Designing a nanobody against a GGDEF domain protein

The nanobody covers a helix, an adjoining loop and a strand on a GGDEF domain-containing protein from Actinomycetota. All structures and binding outcomes here come from computation, not experiment.

Target sequence: MFTHDGLKDVLTHLAAPPLFYEELRREIARMERNGERFAILRLVLDLNFQKEVDVVNFSEAIVRATRGEELVARLGEFECAVLVRGNENAAENLLQRIAMNCTLQESALGFTTSHISSRAGESALDLLNRLDTLVLT

Starting nanobody: QVQLVESGGGLVQAGGSLRLSCGASGTLVSISIMGWYRQASGKQRELVASIMSPDNIVYADSVKGRFTISRDNAKNTVYLQMNSLKPEDTAVYYCKASVRRGNRYSTYWGQGTQVTVSS

Predicted starting complex, target first:
Amino acid sequence: MFTHDGLKDVLTHLAAPPLFYEELRREIARMERNGERFAILRLVLDLNFQKEVDVVNFSEAIVRATRGEELVARLGEFECAVLVRGNENAAENLLQRIAMNCTLQESALGFTTSHISSRAGESALDLLNRLDTLVLT
Amino acid sequence: QVQLVESGGGLVQAGGSLRLSCGASGTLVSISIMGWYRQASGKQRELVASIMSPDNIVYADSVKGRFTISRDNAKNTVYLQMNSLKPEDTAVYYCKASVRRGNRYSTYWGQGTQVTVSS
């Protein structure tokens, strides 16, 4: 478990899990009101790249690729997530930008990803459970 | 396993040109991004150029207008056309590729090819 103040991660300044879950709830409510879908993009650093500098570099690659309205969070020691505005295509486009940013870095970061688009009527727990069944490594 | 093999390096006089090639091999590979880095003696390795698509290319400021990156997706090969070469361009040039297999991204480096520009 990593250190945070309930809002921001100390190492990366990414949103901590409580802030992520609060924003996820807001995104669900927004979709229910206006029909605009969102996606959750999950990224996990490979075992070979789990130094603090790797986590910092990875978080920076993610943040540089995201828009201002898209929350970037650290959900685990080597796990990040993004609340993406749009559907599966938006999540794929974001993933390609993140991969480019990682490629531009000197280090050879490797990572595993998964993403899902929101569905009407799903709770935050439903969405997170769907995401967890896709990729756990 | 992906293997990257650079070729085209050598000795050239200032003002001359070289074309580097980097071929990627391996089964079941989808190469997302390819690029070139260089490392001069005693210096840190630096980006030269990187390409995802013809509309998504990045160049280092020091090579803009002189170097052109391109790729042939059918051959999994990236090229670096280097024109108006300067002694400052002397370095080992490395190919780098980002490879996607399903939901996993991995990065690979080539072994490097020497480029020497004499005055």
């Amino acid at each position: 478990m990593f250190t945070h103040d309930g809002l921001k991660d100390v190492l990366t300044h990414l949103a901590a899990p409580p802030l992520f879950y609060e924003e996820l709830r807001r995104e669900i409510a927004r979709m229910e009101r206006n029909g605009e879908r969102f996606a959750i993009l999950r990224l996990v650093l490979d075992l070979n790249f789990q130094k603090e500098v790797d986590v910092v570099n990875f978080s920076e690659a993610i943040v540089r690729a995201t828009r201002g309205e898209e929350l970037v969070a650290r959900l685990g020691e080597f796990e990040c997530a993004v609340l993406v505005r749009g559907n599966e295509n938006a999540a794929e486009n974001l993933l390609q930008r993140i991969a480019m940013n990682c490629t531009l870095q000197e280090s050879a970061l490797g990572f595993t990803t998964s993403h899902i688009s929101s569905r009407a009527g799903e709770s935050a727990l439903d969405l997170l459970n769907r995401l967890d069944t896709l990729v756990l490594t | 396993q992906v293997q990257l093999v650079e070729s085209g390096g050598g000795l050239v006089q200032a003002g001359g040109s070289l074309r580097l090639s980097c071929g990627a091999s391996g089964t079941l590979v989808s190469i997302s991004i390819m690029g070139w880095y260089r490392q001069a003696s005693g210096k840190q390795r630096e980006l030269v150029a990187s390409i995802m698509s013809p509309d998504n290319i990045v160049y280092a400021d020091s090579v803009k207008g002189r170097f052109t990156i391109s790729r042939d997706n059918a051959k999994n090969t990236v090229y670096l056309q280097m024109n108006s070469l300067k002694p400052e361009d002397t370095a080992v040039y490395y190919c780098k590729a980002s490879v996607r297999r399903g939901n996993r991204y991995s990065t690979y480096w080539g072994q490097g090819t020497q480029v020497t520009v004499s005055s």

Residues are numbered sequentially along each chain, not by an antibody scheme, and belong to the nanobody unless marked as the target's. Each candidate is built from and compared with the parent, the best design so far.

1. Q: Arg100 in CDR3 forms a salt bridge with target Glu92. What happens with tryptophan in its place? A: Predicted binding is much weaker, and the parent stays. No reliable pose emerges. Tryptophan has no charge to pair with the glutamate, and its bulk may also fit poorly.

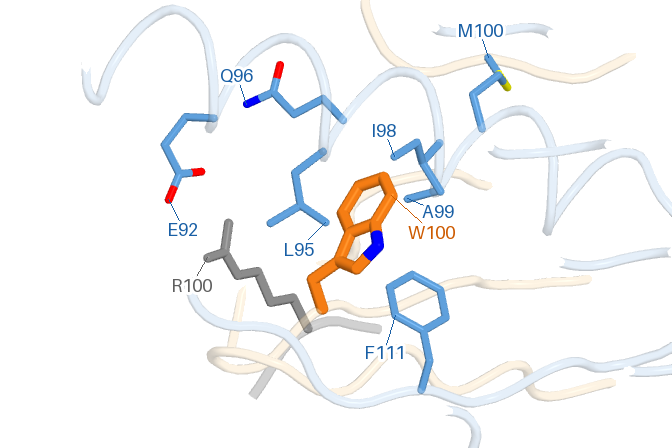
Tryptophan in place of Arg100, laid onto the parent's pose near target Glu92 and Gln96, with the old side chain gray, the new one orange and target residues blue. Each close-up shows one of several predicted models, with close polar atoms joined by dashes; only those that persist from model to model count as bonds in the text.

2. Q: What about asparagine in place of Arg104, the CDR3 residue that pairs with target Asp46? A: The modelled interaction gets much weaker, so the swap is dropped. The nanobody's placement becomes uncertain. Short, neutral asparagine cannot keep the salt bridge, which may contribute.

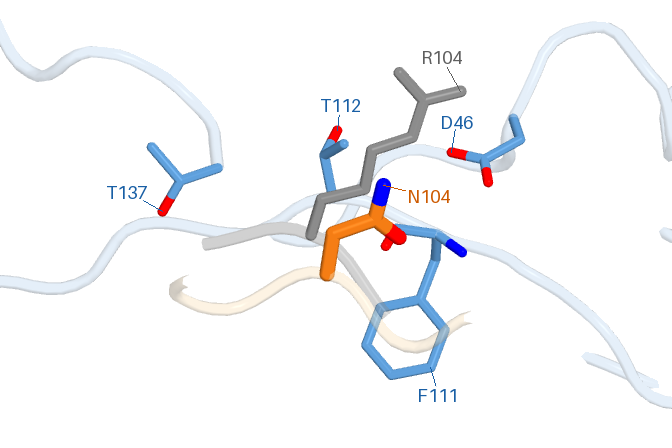
Asparagine in place of Arg104, near target Asp46 and Thr112.

3. Q: Ser98 in CDR3 only grazes target Thr103. How does methionine fare there? A: Predicted binding is much stronger, making this the parent. Met98 lies against target Ala99, Thr103 and Phe111. Its long, flexible, nonpolar chain probably fills space between helix and strand that serine leaves empty.

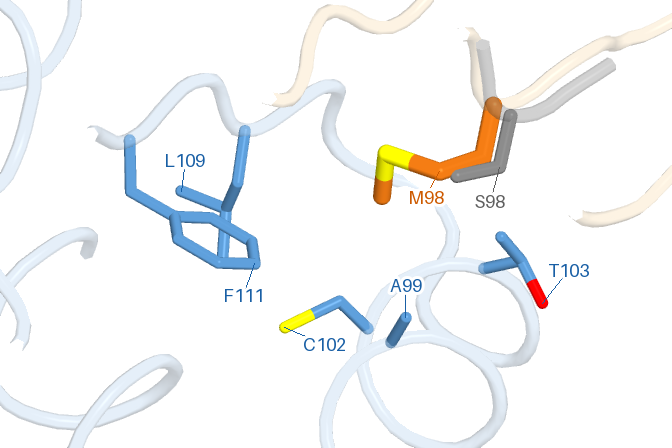
Methionine in place of Ser98, with target Ala99, Thr103 and Phe111.

4. Q: Ile33 in CDR1 rests on target Ala99, Met100 and Thr103. What does valine in its place do? A: The modelled interaction gets stronger, and Val33 is carried forward. It keeps the same partners, while Val58 gains target Met100 and Tyr105 loses target Leu95. The smaller side chain may let the nanobody sit more snugly on the helix.

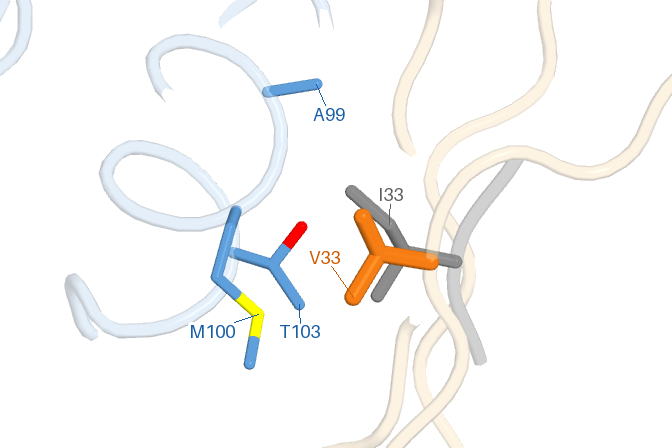
Valine in place of Ile33, with target Ala99, Met100 and Thr103.

5. Q: Arg104 pairs with target Asp46, while Thr107 in CDR3 touches target Ala108 and hydrogen-bonds to the backbone of target Leu109. What if leucine replaces Arg104 and isoleucine replaces Thr107? A: Predicted binding is much weaker, and neither swap is kept. Leu104 meets target Thr112, and Ile107 meets target Ala108 and Leu109. These nonpolar contacts apparently fail to repay the lost salt bridge and hydrogen bond. Lys96 also loses its bond to the backbone of target Ser107.

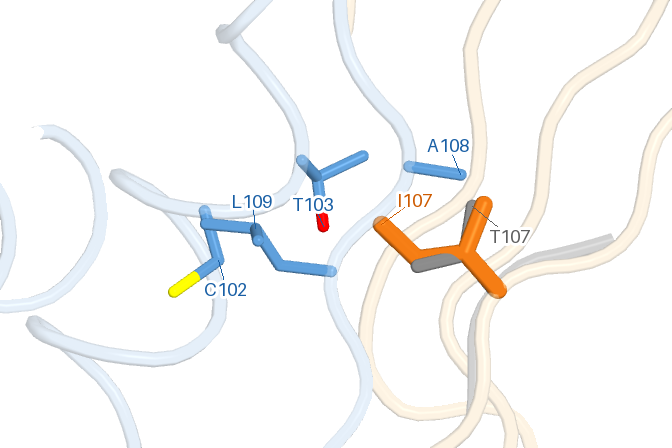
Isoleucine in place of Thr107, with target Ala108 and Leu109.

6. Q: Ser50 in CDR2 touches target Met100. What follows from valine there, with leucine in place of Arg104 and tryptophan in place of Thr107, whose target partners are Asp46, Ala108 and Leu109? A: Predicted binding is about the same, so the parent stands. The pose shifts: Trp107 lies on target Ala99, Gly110 and Phe111, Val50 adds target Thr103, and Leu104 meets target Thr112. New packing may offset lost polar contacts, so the Arg104 salt bridge seems dispensable in this arrangement.

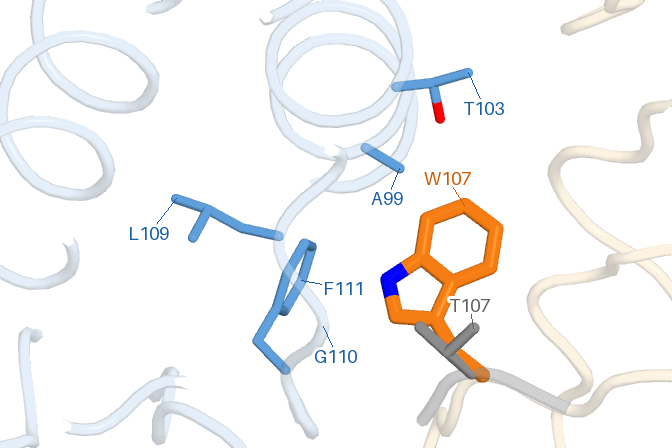
Tryptophan in place of Thr107, with the parent laid onto the new pose, near target Ala99, Gly110 and Phe111.

7. Q: Val33 sits on the target helix, Met98 lightly touches helix and strand, and Tyr105 in CDR3 contacts target Ala99, Phe111 and Thr113. What about isoleucine in place of both Val33 and Met98, plus phenylalanine in place of Tyr105? A: The modelled interaction gets much weaker, and the parent remains. Ile33 and Phe105 keep their partners, while Ile98 rests only on target Thr103. Branched side chains may crowd the helix, but the effects of the swaps cannot be separated here.

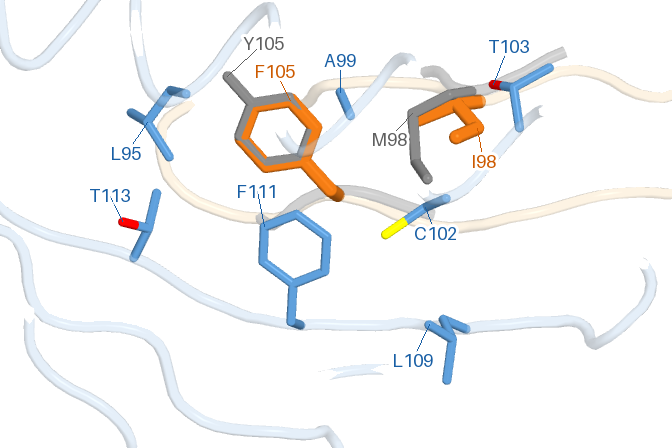
Phenylalanine in place of Tyr105 and isoleucine in place of Met98, near target Ala99, Thr103 and Phe111.

8. Q: Tyr105 lies against target Ala99, Phe111 and Thr113, with a backbone hydrogen bond to that phenylalanine. How does leucine in its place do? A: Predicted binding is much weaker, so tyrosine stays. Leu105 keeps the backbone bond and touches target Leu95 and Phe111, but misses target Ala99 and Thr113. A flat ring probably spans this patch better.

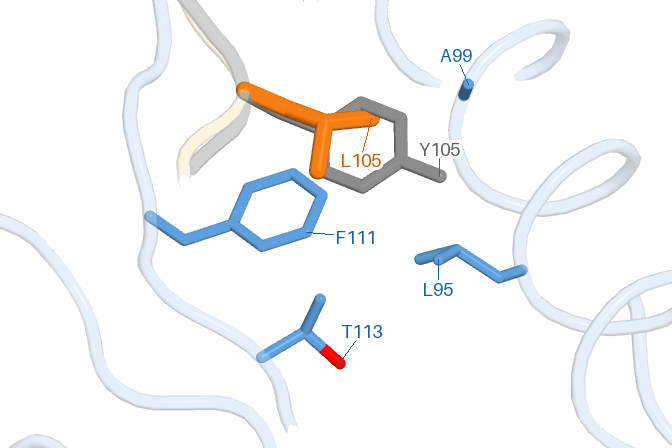
Leucine in place of Tyr105, with target Leu95, Ala99, Phe111 and Thr113.

9. Q: Ser32 in CDR1 brushes target Ala99, and Met52 in CDR2 covers target Gln96 and Met100. What happens with alanine in place of Ser32 and leucine in place of Met52? A: The modelled interaction gets stronger, and both swaps enter the parent. Their own contacts are unchanged, but Met98 gains target Cys102 and Tyr105 regains target Leu95. A subtle reseating may be responsible, and neither swap can be credited alone.

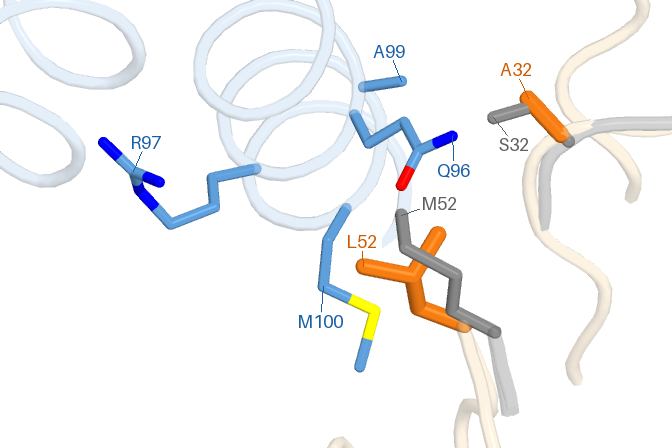
Leucine in place of Met52 and alanine in place of Ser32, near target Gln96, Ala99 and Met100.

10. Q: Ile31 in CDR1 has no lasting target contact, Ala32 skims target Ala99, and Ser50 touches target Met100 and hydrogen-bonds to target Thr103. What if they become valine, isoleucine and alanine, respectively? A: Predicted binding is stronger, and all three are carried forward. Ile32 reaches target Gln96, Ala50 keeps target Met100 without the hydrogen bond, and Val31 stays out of contact. Framework Arg45 also gains packing on target Glu106. The added coverage may explain the group's gain.

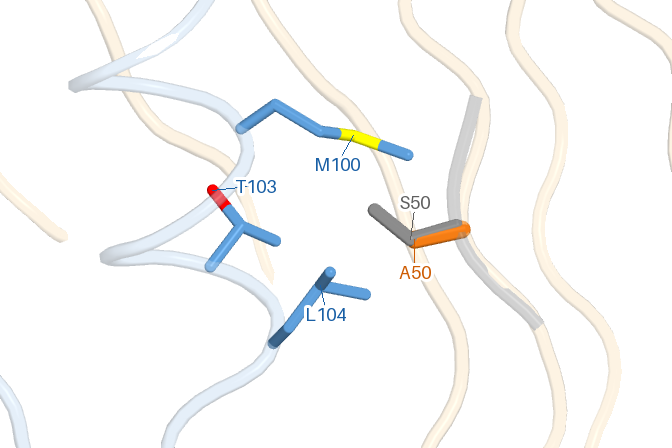
Alanine in place of Ser50, with target Met100, Thr103 and Leu104.

11. Q: Val33 contacts target Ala99, Met100 and Thr103. What does threonine do in its place? A: The modelled interaction gets weaker, and valine is retained. Thr33 hydrogen-bonds to target Thr103 but loses target Ala99, while Ile32 and Leu47 lose packing. Although threonine matches valine in shape, burying its hydroxyl probably costs more than the new bond returns.

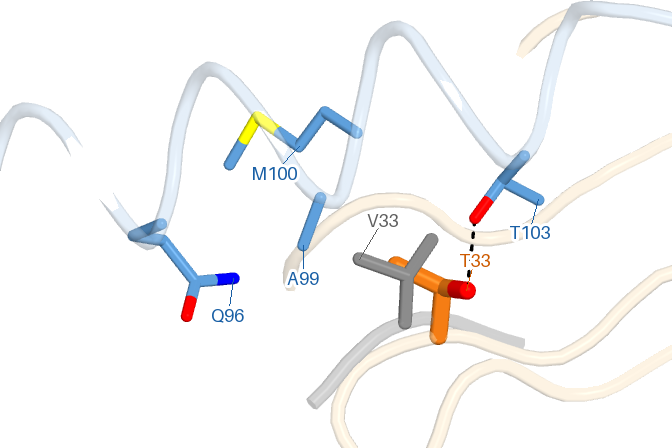
Threonine in place of Val33, with target Ala99, Met100 and Thr103.

12. Q: In CDR3, Lys96 hydrogen-bonds to the backbone of target Cys102, Thr103, Gln105 and Ser107, and Asn103 bonds through its backbone to target Thr113. What about glutamine in place of each? A: Predicted binding is much weaker, leaving the parent unchanged. Gln103 keeps its backbone pairing, whereas Gln96 merely touches target Ala108. Lysine's positive tip suits the carbonyls at a helix end, so its loss is the likelier cause, though it is not tested alone.

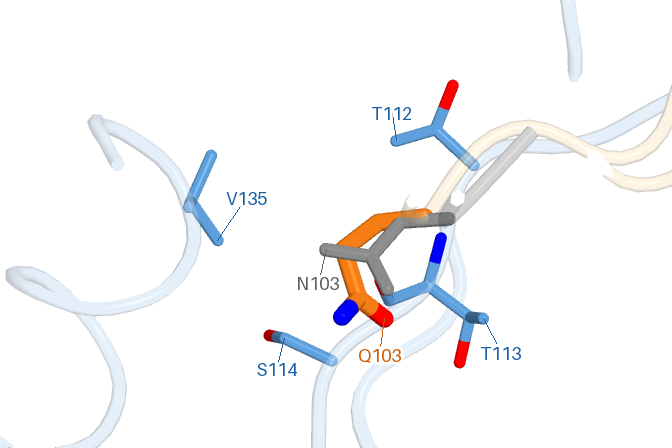
Glutamine in place of Asn103, with target Thr112 and Thr113.

13. Q: How does isoleucine fare as a lone swap for Val33, which lies on target Ala99, Met100 and Thr103? A: Predicted binding is weaker, so Val33 stays. Ile33 has the same partners, but Ile32 loses target Gln96, Val58 loses target Met100, and Tyr37 loses a hydrogen bond. As candidate 4 suggests, the extra carbon may hold neighbouring residues off the target.

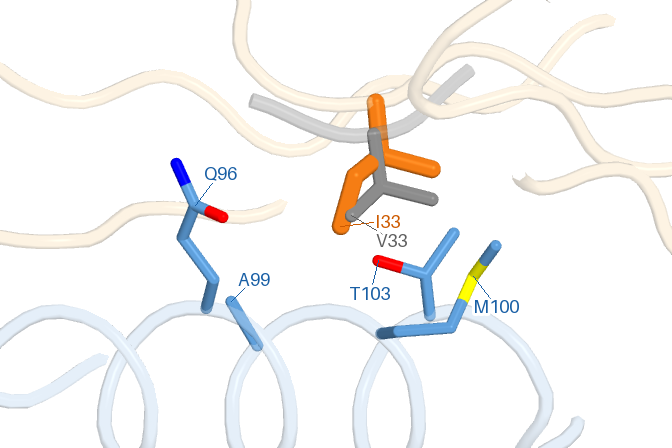
Isoleucine in place of Val33, with target Gln96, Ala99, Met100 and Thr103.

14. Q: Tyr105 now touches target Leu95, Ala99, Phe111 and Thr113. What happens with phenylalanine in its place? A: The modelled interaction is essentially unchanged, and the parent is kept. Phe105 preserves the packing and the backbone bond. Taken with candidate 8, this suggests that the ring matters and the hydroxyl adds little.

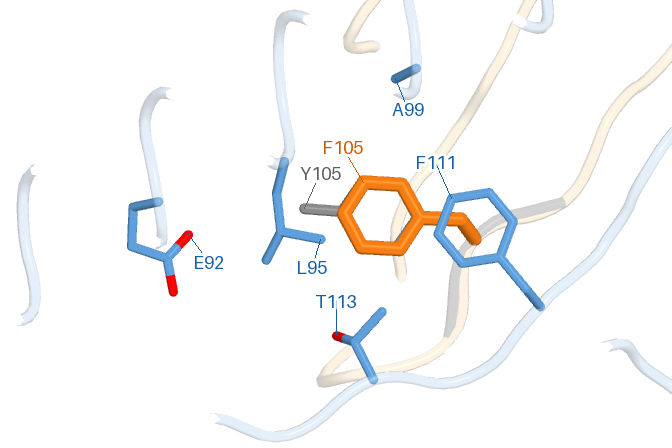
Phenylalanine in place of Tyr105, with target Leu95, Ala99, Phe111 and Thr113.

15. Q: Val33 rests on the target helix, Val58 in CDR2 on target Met100 and Leu104, and Met98 on target Ala99 and Cys102. What if isoleucine, tyrosine and leucine take their respective places? A: Predicted binding is much weaker, and none is adopted. Ile33 loses target Ala99, Tyr58 loses target Met100, and Leu98 loses target Cys102. The salt bridge from Arg45 to target Glu106 also goes. Ile33 is unfavorable even alone, and the other swaps may worsen the fit.

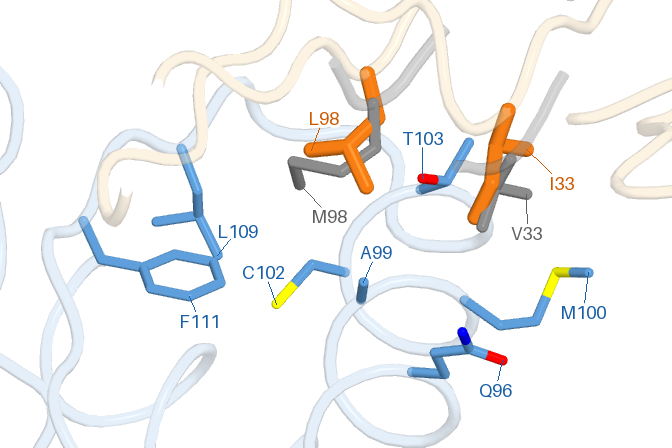
Isoleucine in place of Val33 and leucine in place of Met98, near target Ala99, Met100 and Cys102.

16. Q: Val33 contacts the target helix, Tyr105 spans helix and strand, and Thr107 hydrogen-bonds to target Leu109. What comes of phenylalanine, leucine and isoleucine in their respective places? A: The modelled interaction gets much weaker, so the parent holds. Phe33 touches only target Thr103, and Leu105 again misses target Ala99 and Thr113. Ile107 meets target Cys102 and Leu109, keeping the backbone pairing but lacking threonine's hydroxyl bond. Crowding at position 33 probably compounds the loss of the ring at 105.

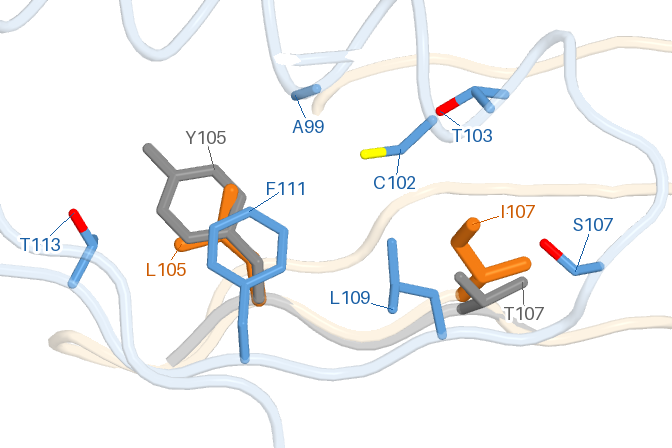
Leucine in place of Tyr105 and isoleucine in place of Thr107, near target Cys102, Leu109 and Phe111.

17. Q: Asn56 in CDR2 makes only glancing contact with target Met100. What about isoleucine in its place? A: Predicted binding hardly changes, and asparagine stays. Ile56 is just as marginal a contact, probably too peripheral for a nonpolar side chain to help.

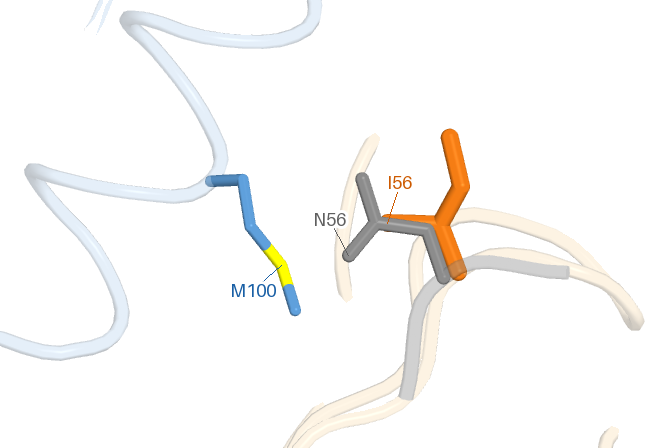
Isoleucine in place of Asn56, beside target Met100.

The best design is candidate 10, which differs from the start by Val31, Ile32, Val33, Ala50, Leu52 and Met98. Its predicted binding is much stronger than the starting nanobody's, and its interface is modelled with confidence.

Final nanobody: QVQLVESGGGLVQAGGSLRLSCGASGTLVSVIVMGWYRQASGKQRELVAAILSPDNIVYADSVKGRFTISRDNAKNTVYLQMNSLKPEDTAVYYCKAMVRRGNRYSTYWGQGTQVTVSS

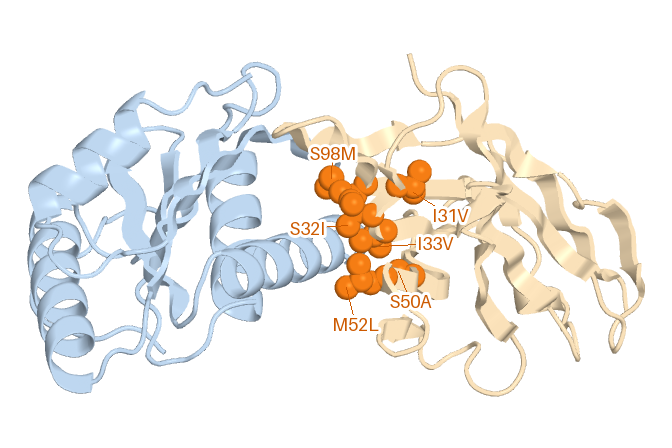
The final complex, with the target pale blue, the nanobody pale orange and side chains that differ from the start as orange spheres.

Against the target helix, the predictions favor closely fitted nonpolar side chains: valine at nanobody position 33, methionine at 98, and an aromatic ring at 105 that reaches across to target Phe111. Ile32, Ala50 and Leu52 suit the surface around target Gln96 and Met100, though each is supported only as part of a group.

Around this core, the predictions favor keeping the polar contacts. Arg100 pairs with target Glu92 and, in this pose, Arg104 with target Asp46. Lys96 and Tyr37 hydrogen-bond to the backbone where the helix becomes a loop, while Asn103, Tyr105 and Thr107 pair with the target strand. The changes they discourage are a larger or polar side chain at 33, loss of the ring at 105, and removal of a charged contact without compensating packing.